User: A threonine on one of this target's helices has nanobody leucines from different loops resting against it. The target is a bacterial reactive intermediate/imine deaminase.

Target sequence: MSKQVIFSDKVATPQVPLSRAVKVGNLIFVSGSTPYDVNHRVAKGDFRAQMVQSMESLKAILEVAGSSLDKVVKVNVILTDISNFQTMNEIYRTYFKEGNYPARTTIEAKLAGKDFLLEIECVAEA

Starting nanobody: QVQLQESGGGLVQAGGSLRLSCAAAGRTSSLQGMGWFRQAPGKEREFVGTMLLKINFAYYADSVKGRFIISRDNAKNTVYLQMNSLKPEDTAVYYCAAPERLGLLPKDYDYWGQGTQVTVSS

Computed backbone of the complex, before any changes:
Amino acid sequence: MSKQVIFSDKVATPQVPLSRAVKVGNLIFVSGSTPYDVNHRVAKGDFRAQMVQSMESLKAILEVAGSSLDKVVKVNVILTDISNFQTMNEIYRTYFKEGNYPARTTIEAKLAGKDFLLEIECVAEA
Amino acid sequence: QVQLQESGGGLVQAGGSLRLSCAAAGRTSSLQGMGWFRQAPGKEREFVGTMLLKINFAYYADSVKGRFIISRDNAKNTVYLQMNSLKPEDTAVYYCAAPERLGLLPKDYDYWGQGTQVTVSS
């Protein structure tokens, strides 16, 4: 199986050496969706707005790849402040069907952008 | 089934305000959000803003952020769009919509109202 790099103008263009997503066989690996919009703007200090933007970016790149949030099997959530865990969950659950959530890990860590309050990556079926 | 009905549209001068209402009826307990879209003549329907009902959080398109405020009345199953500092560019048919899952695109929304006309004169 050869890898297929996925491109989209519906998400922020990478400014570092990564692909937004890579498809191999029946799996799609999605790079961490930062809270950038397509113009590389961030809602500074606004966790809820950043969460929505990151989820919408994740959804957009999956759809370009021929997949969807319904086909996500694993999610990793990185928060810069774990006190946002409950708020993250309340927004997160609105993007998935109850009873069919993907497997998930959530951690607290510093991120590569000083204004980022979260980052989300996932693996999905094609 | 959910039924949505908009009201409050009309003619207003630039710089003015209007308040739109969207009343929801039917099986409303399963709704994740209620949002607003608009369609100007000759253009596609575009996102205005949405309210996540369970956490009372509103998310807005850049073009209206700071001027439009979404609020709700739980007792009446009603969401409001307060539109301030209106511009001629805000002229459109405004639609209330509700998704079963959150989204910012028209295709993400399962239930739609009939629309209410807002006209902003210069």

How should I read what happens at this site?

Expert: Every structure and outcome here is a computed view of the interface, with nothing measured in a lab. That threonine is target Thr94. Numbering runs sequentially along each chain, without an antibody scheme, and each variant builds on, and is compared with, the best design so far.

User: Binder Arg101, in CDR3, forms a salt bridge with target Asp70 and lies against Phe96 and Lys97. Is p.Arg101Gln a help, a hindrance or neither for predicted binding?

Expert: A help, and it is carried forward. Gln101 hydrogen-bonds to target Asp70 and the Tyr95 backbone while staying against Phe96 and Lys97. A neutral amide may suit this spot because it can bond to both without bringing a positive charge near Lys97.

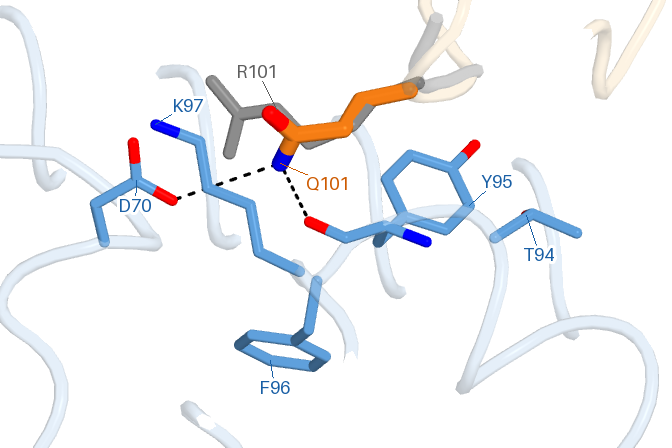
The p.Arg101Gln edit near target Asp70, Tyr95, Phe96 and Lys97, with the old side chain gray, the new one orange and target residues blue. The close-ups each come from a single predicted structure, whose polar contacts are dashed; the text counts only contacts that most of the models share.

User: Binder Phe57, in CDR2, touches target Arg48 and Ala49. Binder Leu102, in CDR3, meets target Thr94 and Tyr95, with a backbone-to-backbone hydrogen bond to Thr94. Would you expect p.Phe57Tyr/p.Leu102Phe to loosen the hold?

Expert: No, the predicted hold tightens, and both edits stay. Tyr57 remains against target Arg48 and hydrogen-bonds to the Ala49 backbone. Phe102 keeps the leucine's contacts, reaches target Val52 and bonds through its backbone to Lys59. The added hydroxyl or the broader nonpolar surface could be responsible.

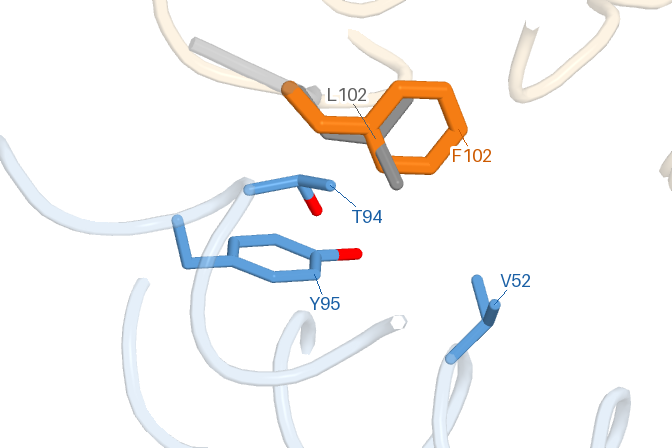
The p.Leu102Phe edit among target Val52, Thr94 and Tyr95.

User: Binder Ile55, in CDR2, rests on target Glu90 and Ile91. Should p.Ile55Phe be avoided?

Expert: Yes, predicted binding drops sharply, so Ile55 stays. The ring touches target Glu90 but loses Ile91, and binder Leu104 loses a backbone hydrogen bond to target Glu56. A compact, branched side chain probably fits this helix surface better.

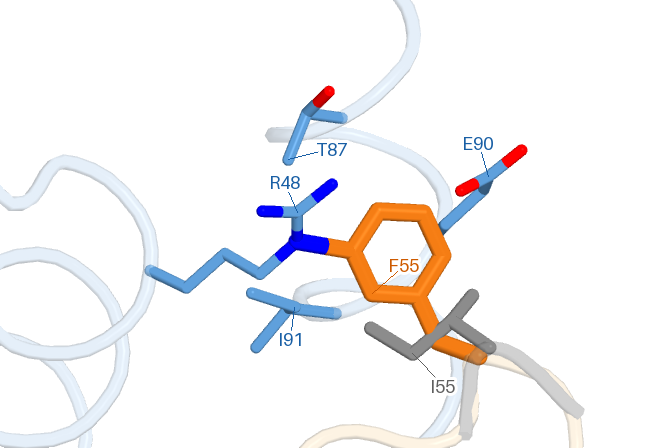
The p.Ile55Phe edit beside target Arg48, Thr87, Glu90 and Ile91.

User: Binder Leu52, also in CDR2, contacts target Thr94. What is your verdict on p.Leu52Phe?

Expert: A hindrance to predicted binding, so it is dropped. Phe52 reaches target Val52 and Ile91 as well as Thr94, but binder Phe102 and Leu104 both lose target Val52. The ring seems to gain its contacts at the expense of CDR3.

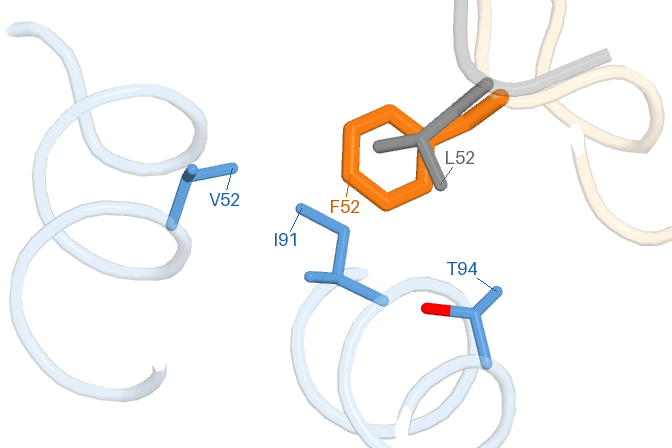
The p.Leu52Phe edit near target Val52, Ile91 and Thr94.

User: Binder Tyr57 engages target Arg48 and Ala49, binder Tyr59 covers target Ala49 and Val52, and binder Leu104 meets target Val52 and Glu56. Would p.Tyr57His/p.Tyr59Asn/p.Leu104Asp be expected to weaken the grip?

Expert: Yes, the modelled grip is far weaker, and the edits are discarded. No reliable pose emerges, so the new contacts are unknown. Stripping nonpolar cover from target Val52 and placing an acid near Glu56 are plausible causes, but no single edit can be blamed.

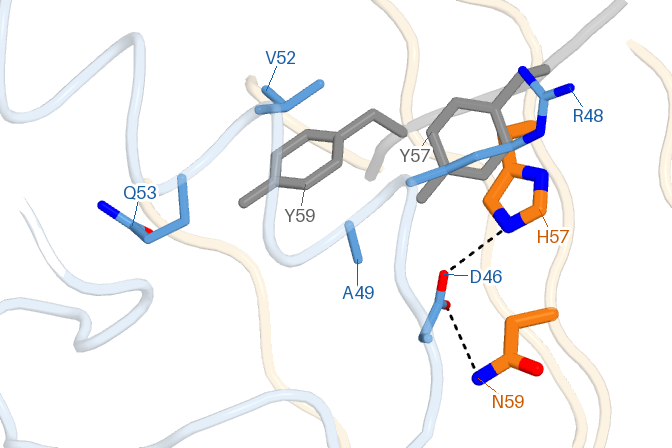
The p.Tyr57His/p.Tyr59Asn edits near target Asp46, Arg48, Ala49, Val52 and Gln53.

User: With binder Tyr59 still on target Ala49 and Val52, is p.Tyr59Phe one to avoid?

Expert: Not necessarily; it is about neutral for predicted binding, and Tyr59 remains. Phe59 keeps those contacts and adds target Arg48, while binder Tyr57 switches its hydrogen bond from target Ala49 to Asp46. The hydroxyl at binder position 59 appears dispensable.

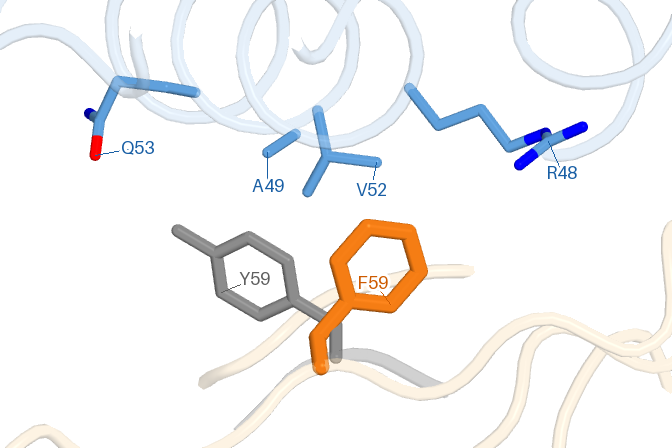
The p.Tyr59Phe edit beside target Arg48, Ala49, Val52 and Gln53.

User: Binder Tyr59 has those same partners, while Leu105 and Pro106 in CDR3 make no lasting contact with the target. Does p.Tyr59Leu/p.Leu105Arg/p.Pro106Ala help, hinder or do neither?

Expert: It helps predicted binding, and this variant becomes the best design so far. Leu59 touches only target Val52. Arg105 forms a salt bridge with target Glu63, though it also sits near the positive Lys59, and Ala106 makes no steady contact. The salt bridge is a plausible contributor, but the leucine or a loop freed of proline could matter too.

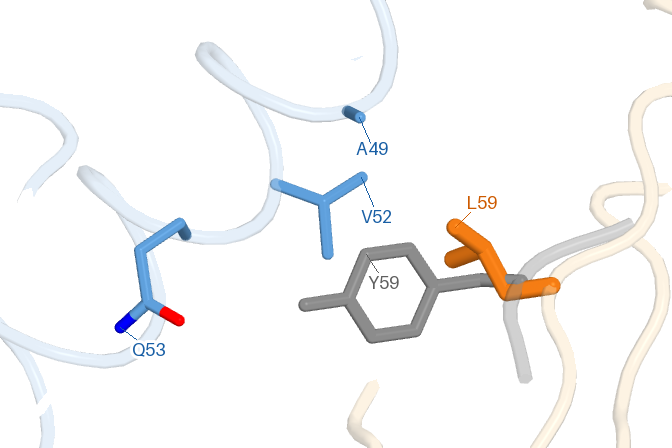
The p.Tyr59Leu edit beside target Ala49, Val52 and Gln53.

User: Binder Leu59 now leans on target Val52. Would you expect p.Leu59Met to loosen the hold?

Expert: No, the predicted hold is about unchanged, and Leu59 is kept. Met59 also touches target Val52, although binder Phe102 loses that contact. This position seems to tolerate different nonpolar shapes.

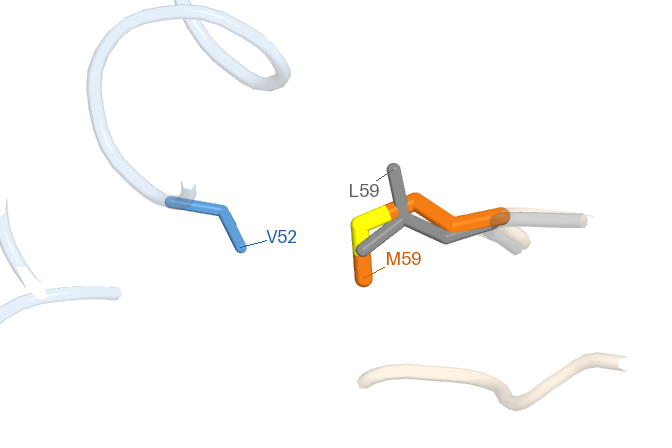
The p.Leu59Met edit next to target Val52.

User: Binder Gln32, in CDR1, touches target Thr94, and binder Tyr57 lies along target Arg48 while bonding to the Ala49 backbone. Should p.Gln32Asn/p.Tyr57Val be avoided?

Expert: Yes, computed binding falls steeply, and neither edit is kept. Asn32 still meets target Thr94 and Val57 still meets Arg48, but the bond to Ala49 is gone. Losing the tyrosine's ring and hydroxyl may be the cost, though the shorter residue at 32 could share the blame.

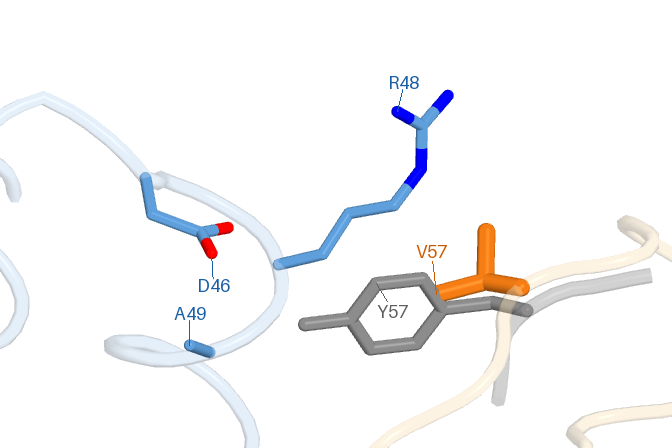
The p.Tyr57Val edit near target Asp46, Arg48 and Ala49.

User: Binder Gln101 bonds to target Asp70 and Tyr95 and touches Phe96 and Lys97. Binder Phe102 covers target Val52, Thr94 and Tyr95. What is the verdict on p.Gln101Arg/p.Phe102Ile?

Expert: A major hindrance to predicted binding, so both are set aside. Arg101 restores the salt bridge to target Asp70 but gives up the Tyr95 backbone bond and the Lys97 contact. Ile102 keeps the backbone bonds yet misses target Val52. Either loss could contribute.

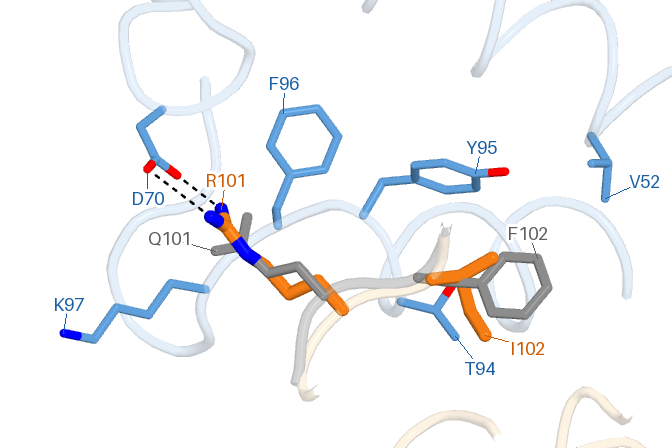
The p.Gln101Arg/p.Phe102Ile edits among target Val52, Asp70, Thr94, Tyr95, Phe96 and Lys97.

User: Binder Tyr57 sits at target Arg48 and Ala49, and binder Gln101 at target Asp70 and Tyr95 through Lys97. Would p.Tyr57Arg/p.Gln101Trp be expected to slacken the hold?

Expert: Yes, the predicted hold is much looser, and the variant is not kept. Its placement is too uncertain to assign contacts. Arginine might be repelled by target Arg48, and tryptophan might be too bulky for the amide's niche.

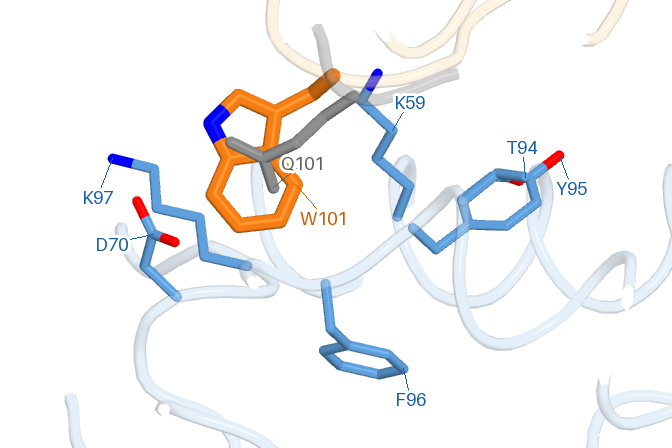
The p.Gln101Trp edit near target Lys59, Asp70, Tyr95, Phe96 and Lys97.

User: Binder Ile55 still rests on target Glu90 and Ile91. Now that the design carries Leu59, Arg105 and Ala106, should p.Ile55Phe be avoided?

Expert: Yes, predicted binding drops, though less steeply than before, and Ile55 stays. Here Phe55 keeps both target contacts, but binder Leu52 loses target Thr94 and binder Gln101 loses target Phe96. Losing Ile91 therefore cannot be the whole explanation; the ring may unsettle the wider fit.

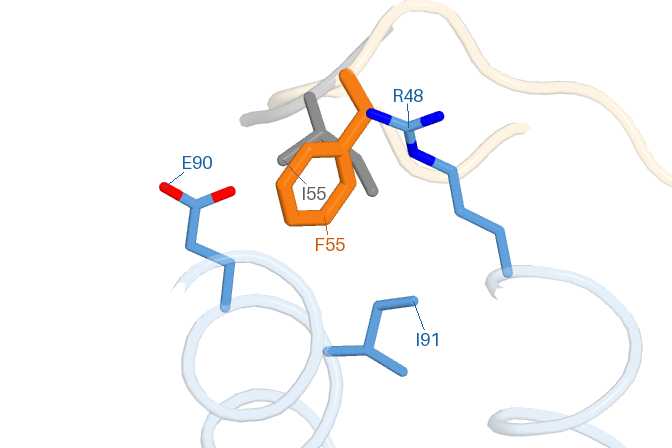
The p.Ile55Phe edit beside target Arg48, Glu90 and Ile91.

User: Binder Phe102 lies against target Val52, Thr94 and Tyr95, and binder Leu104 against target Val52 and Glu56. Is p.Phe102Tyr/p.Leu104Gly a help, a hindrance or neither?

Expert: A severe hindrance in the prediction, and it is dropped. There is no dependable pose to inspect. The hydroxyl may be hard to bury, or glycine may remove useful packing and make the loop floppier.

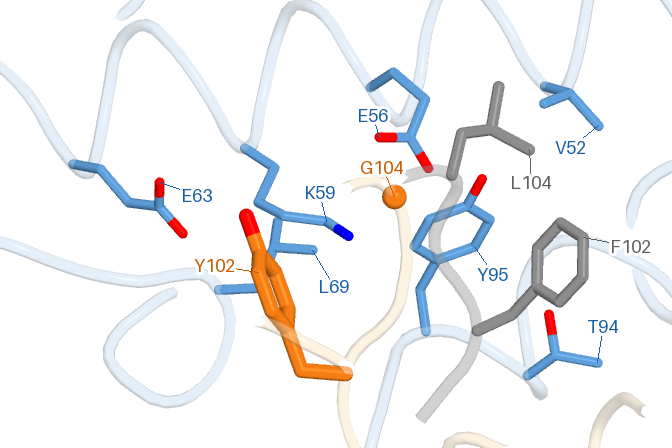
The p.Phe102Tyr/p.Leu104Gly variant laid onto the earlier design's pose, near target Val52, Glu56, Lys59, Thr94 and Tyr95.

User: Besides that packing, binder Phe102 makes backbone hydrogen bonds to target Lys59 and Thr94. Would you expect p.Phe102Ile alone to loosen the hold?

Expert: Yes, the modelled hold loosens greatly, so Phe102 remains. Ile102 preserves those bonds and still touches target Thr94 and Tyr95, but misses Val52. Binder Leu104 also loses target Val52, and binder Leu52 loses target Thr94. The ring probably fills the space between the helices and supports its neighbors.

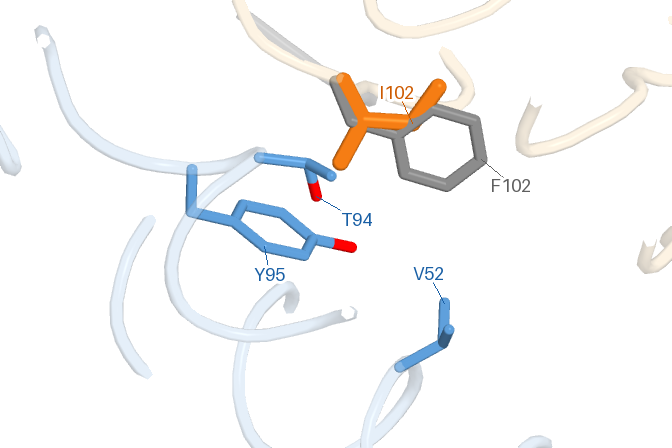
The p.Phe102Ile edit among target Val52, Thr94 and Tyr95.

User: Starting again from binder Phe102 on target Val52, Thr94 and Tyr95, should p.Phe102His be avoided?

Expert: Yes, predicted binding falls a long way, and the edit is not kept. His102 retains the backbone bonds and touches target Thr94 and Tyr95, but not Val52. That contact also vanishes in the neutral p.Leu59Met variant, so contacts alone don't explain the drop. Histidine's smaller, polar ring probably suits this nonpolar space poorly.

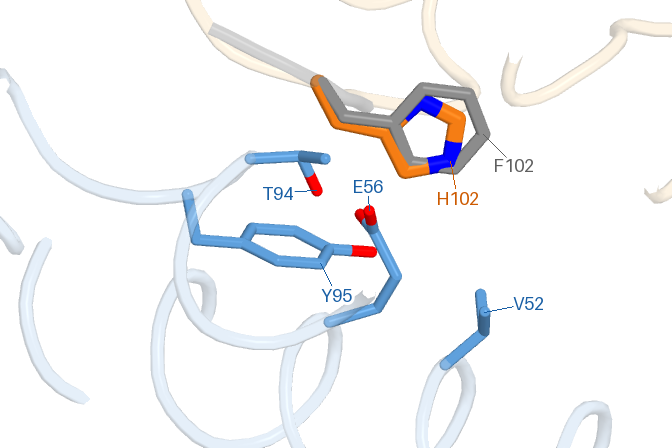
The p.Phe102His edit near target Val52, Glu56, Thr94 and Tyr95.

User: Binder Leu52 touches target Ile91 and Thr94, and binder Arg105 pairs with target Glu63 near Lys59. What is your verdict on p.Leu52Phe/p.Arg105Tyr?

Expert: A large hindrance to predicted binding, so neither is adopted. Phe52 again adds target Val52 while binder Phe102 loses it. Tyr105 only grazes target Glu56, and the salt bridge is gone. Crowding and the lost charge pair may both count.

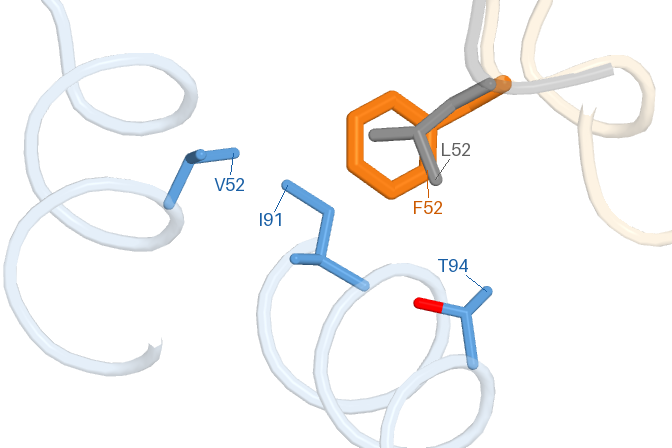
The p.Leu52Phe edit near target Val52, Ile91 and Thr94.

User: Which design comes out best overall?

Expert: The one carrying p.Phe57Tyr/p.Tyr59Leu/p.Arg101Gln/p.Leu102Phe/p.Leu105Arg/p.Pro106Ala. It is predicted to bind far better than the starting nanobody, and its interface is modelled with confidence.

Final sequence: QVQLQESGGGLVQAGGSLRLSCAAAGRTSSLQGMGWFRQAPGKEREFVGTMLLKINYALYADSVKGRFIISRDNAKNTVYLQMNSLKPEDTAVYYCAAPEQFGLRAKDYDYWGQGTQVTVSS

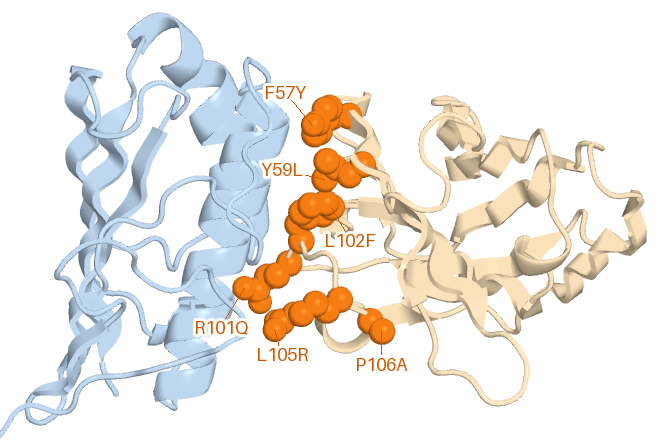
The whole final complex, with the target pale blue, the binder pale orange and side chains that differ from the start shown as orange spheres.

User: What does this target want from a binder?

Expert: The predictions favor a closely fitted nonpolar center over target Val52, Ile91, Thr94 and Tyr95. Binder position 102 does best with phenylalanine, its backbone bonded to target Lys59 and Thr94. Around it, they favor binder Leu52 and Ile55 over larger rings. Leu104 belongs to this center too, though it is only ever changed alongside other residues. Binder position 59 accepts several nonpolar side chains.

At the rim, they favor glutamine at binder position 101, bonding to target Asp70 and the Tyr95 backbone. Binder Tyr57, by target Arg48 and Ala49, and binder Arg105, by target Glu63, are also part of the favored design, though neither is tested alone. Unedited salt bridges join binder Asp62, Lys107 and Asp108 to target Arg41, Glu63 and Lys59, respectively.

The predictions argue against phenylalanine at binder positions 52 and 55, and against isoleucine or histidine at 102. More tentatively, they disfavor shrinking binder Tyr57 or Leu104, or giving either position the same charge as its target neighbor.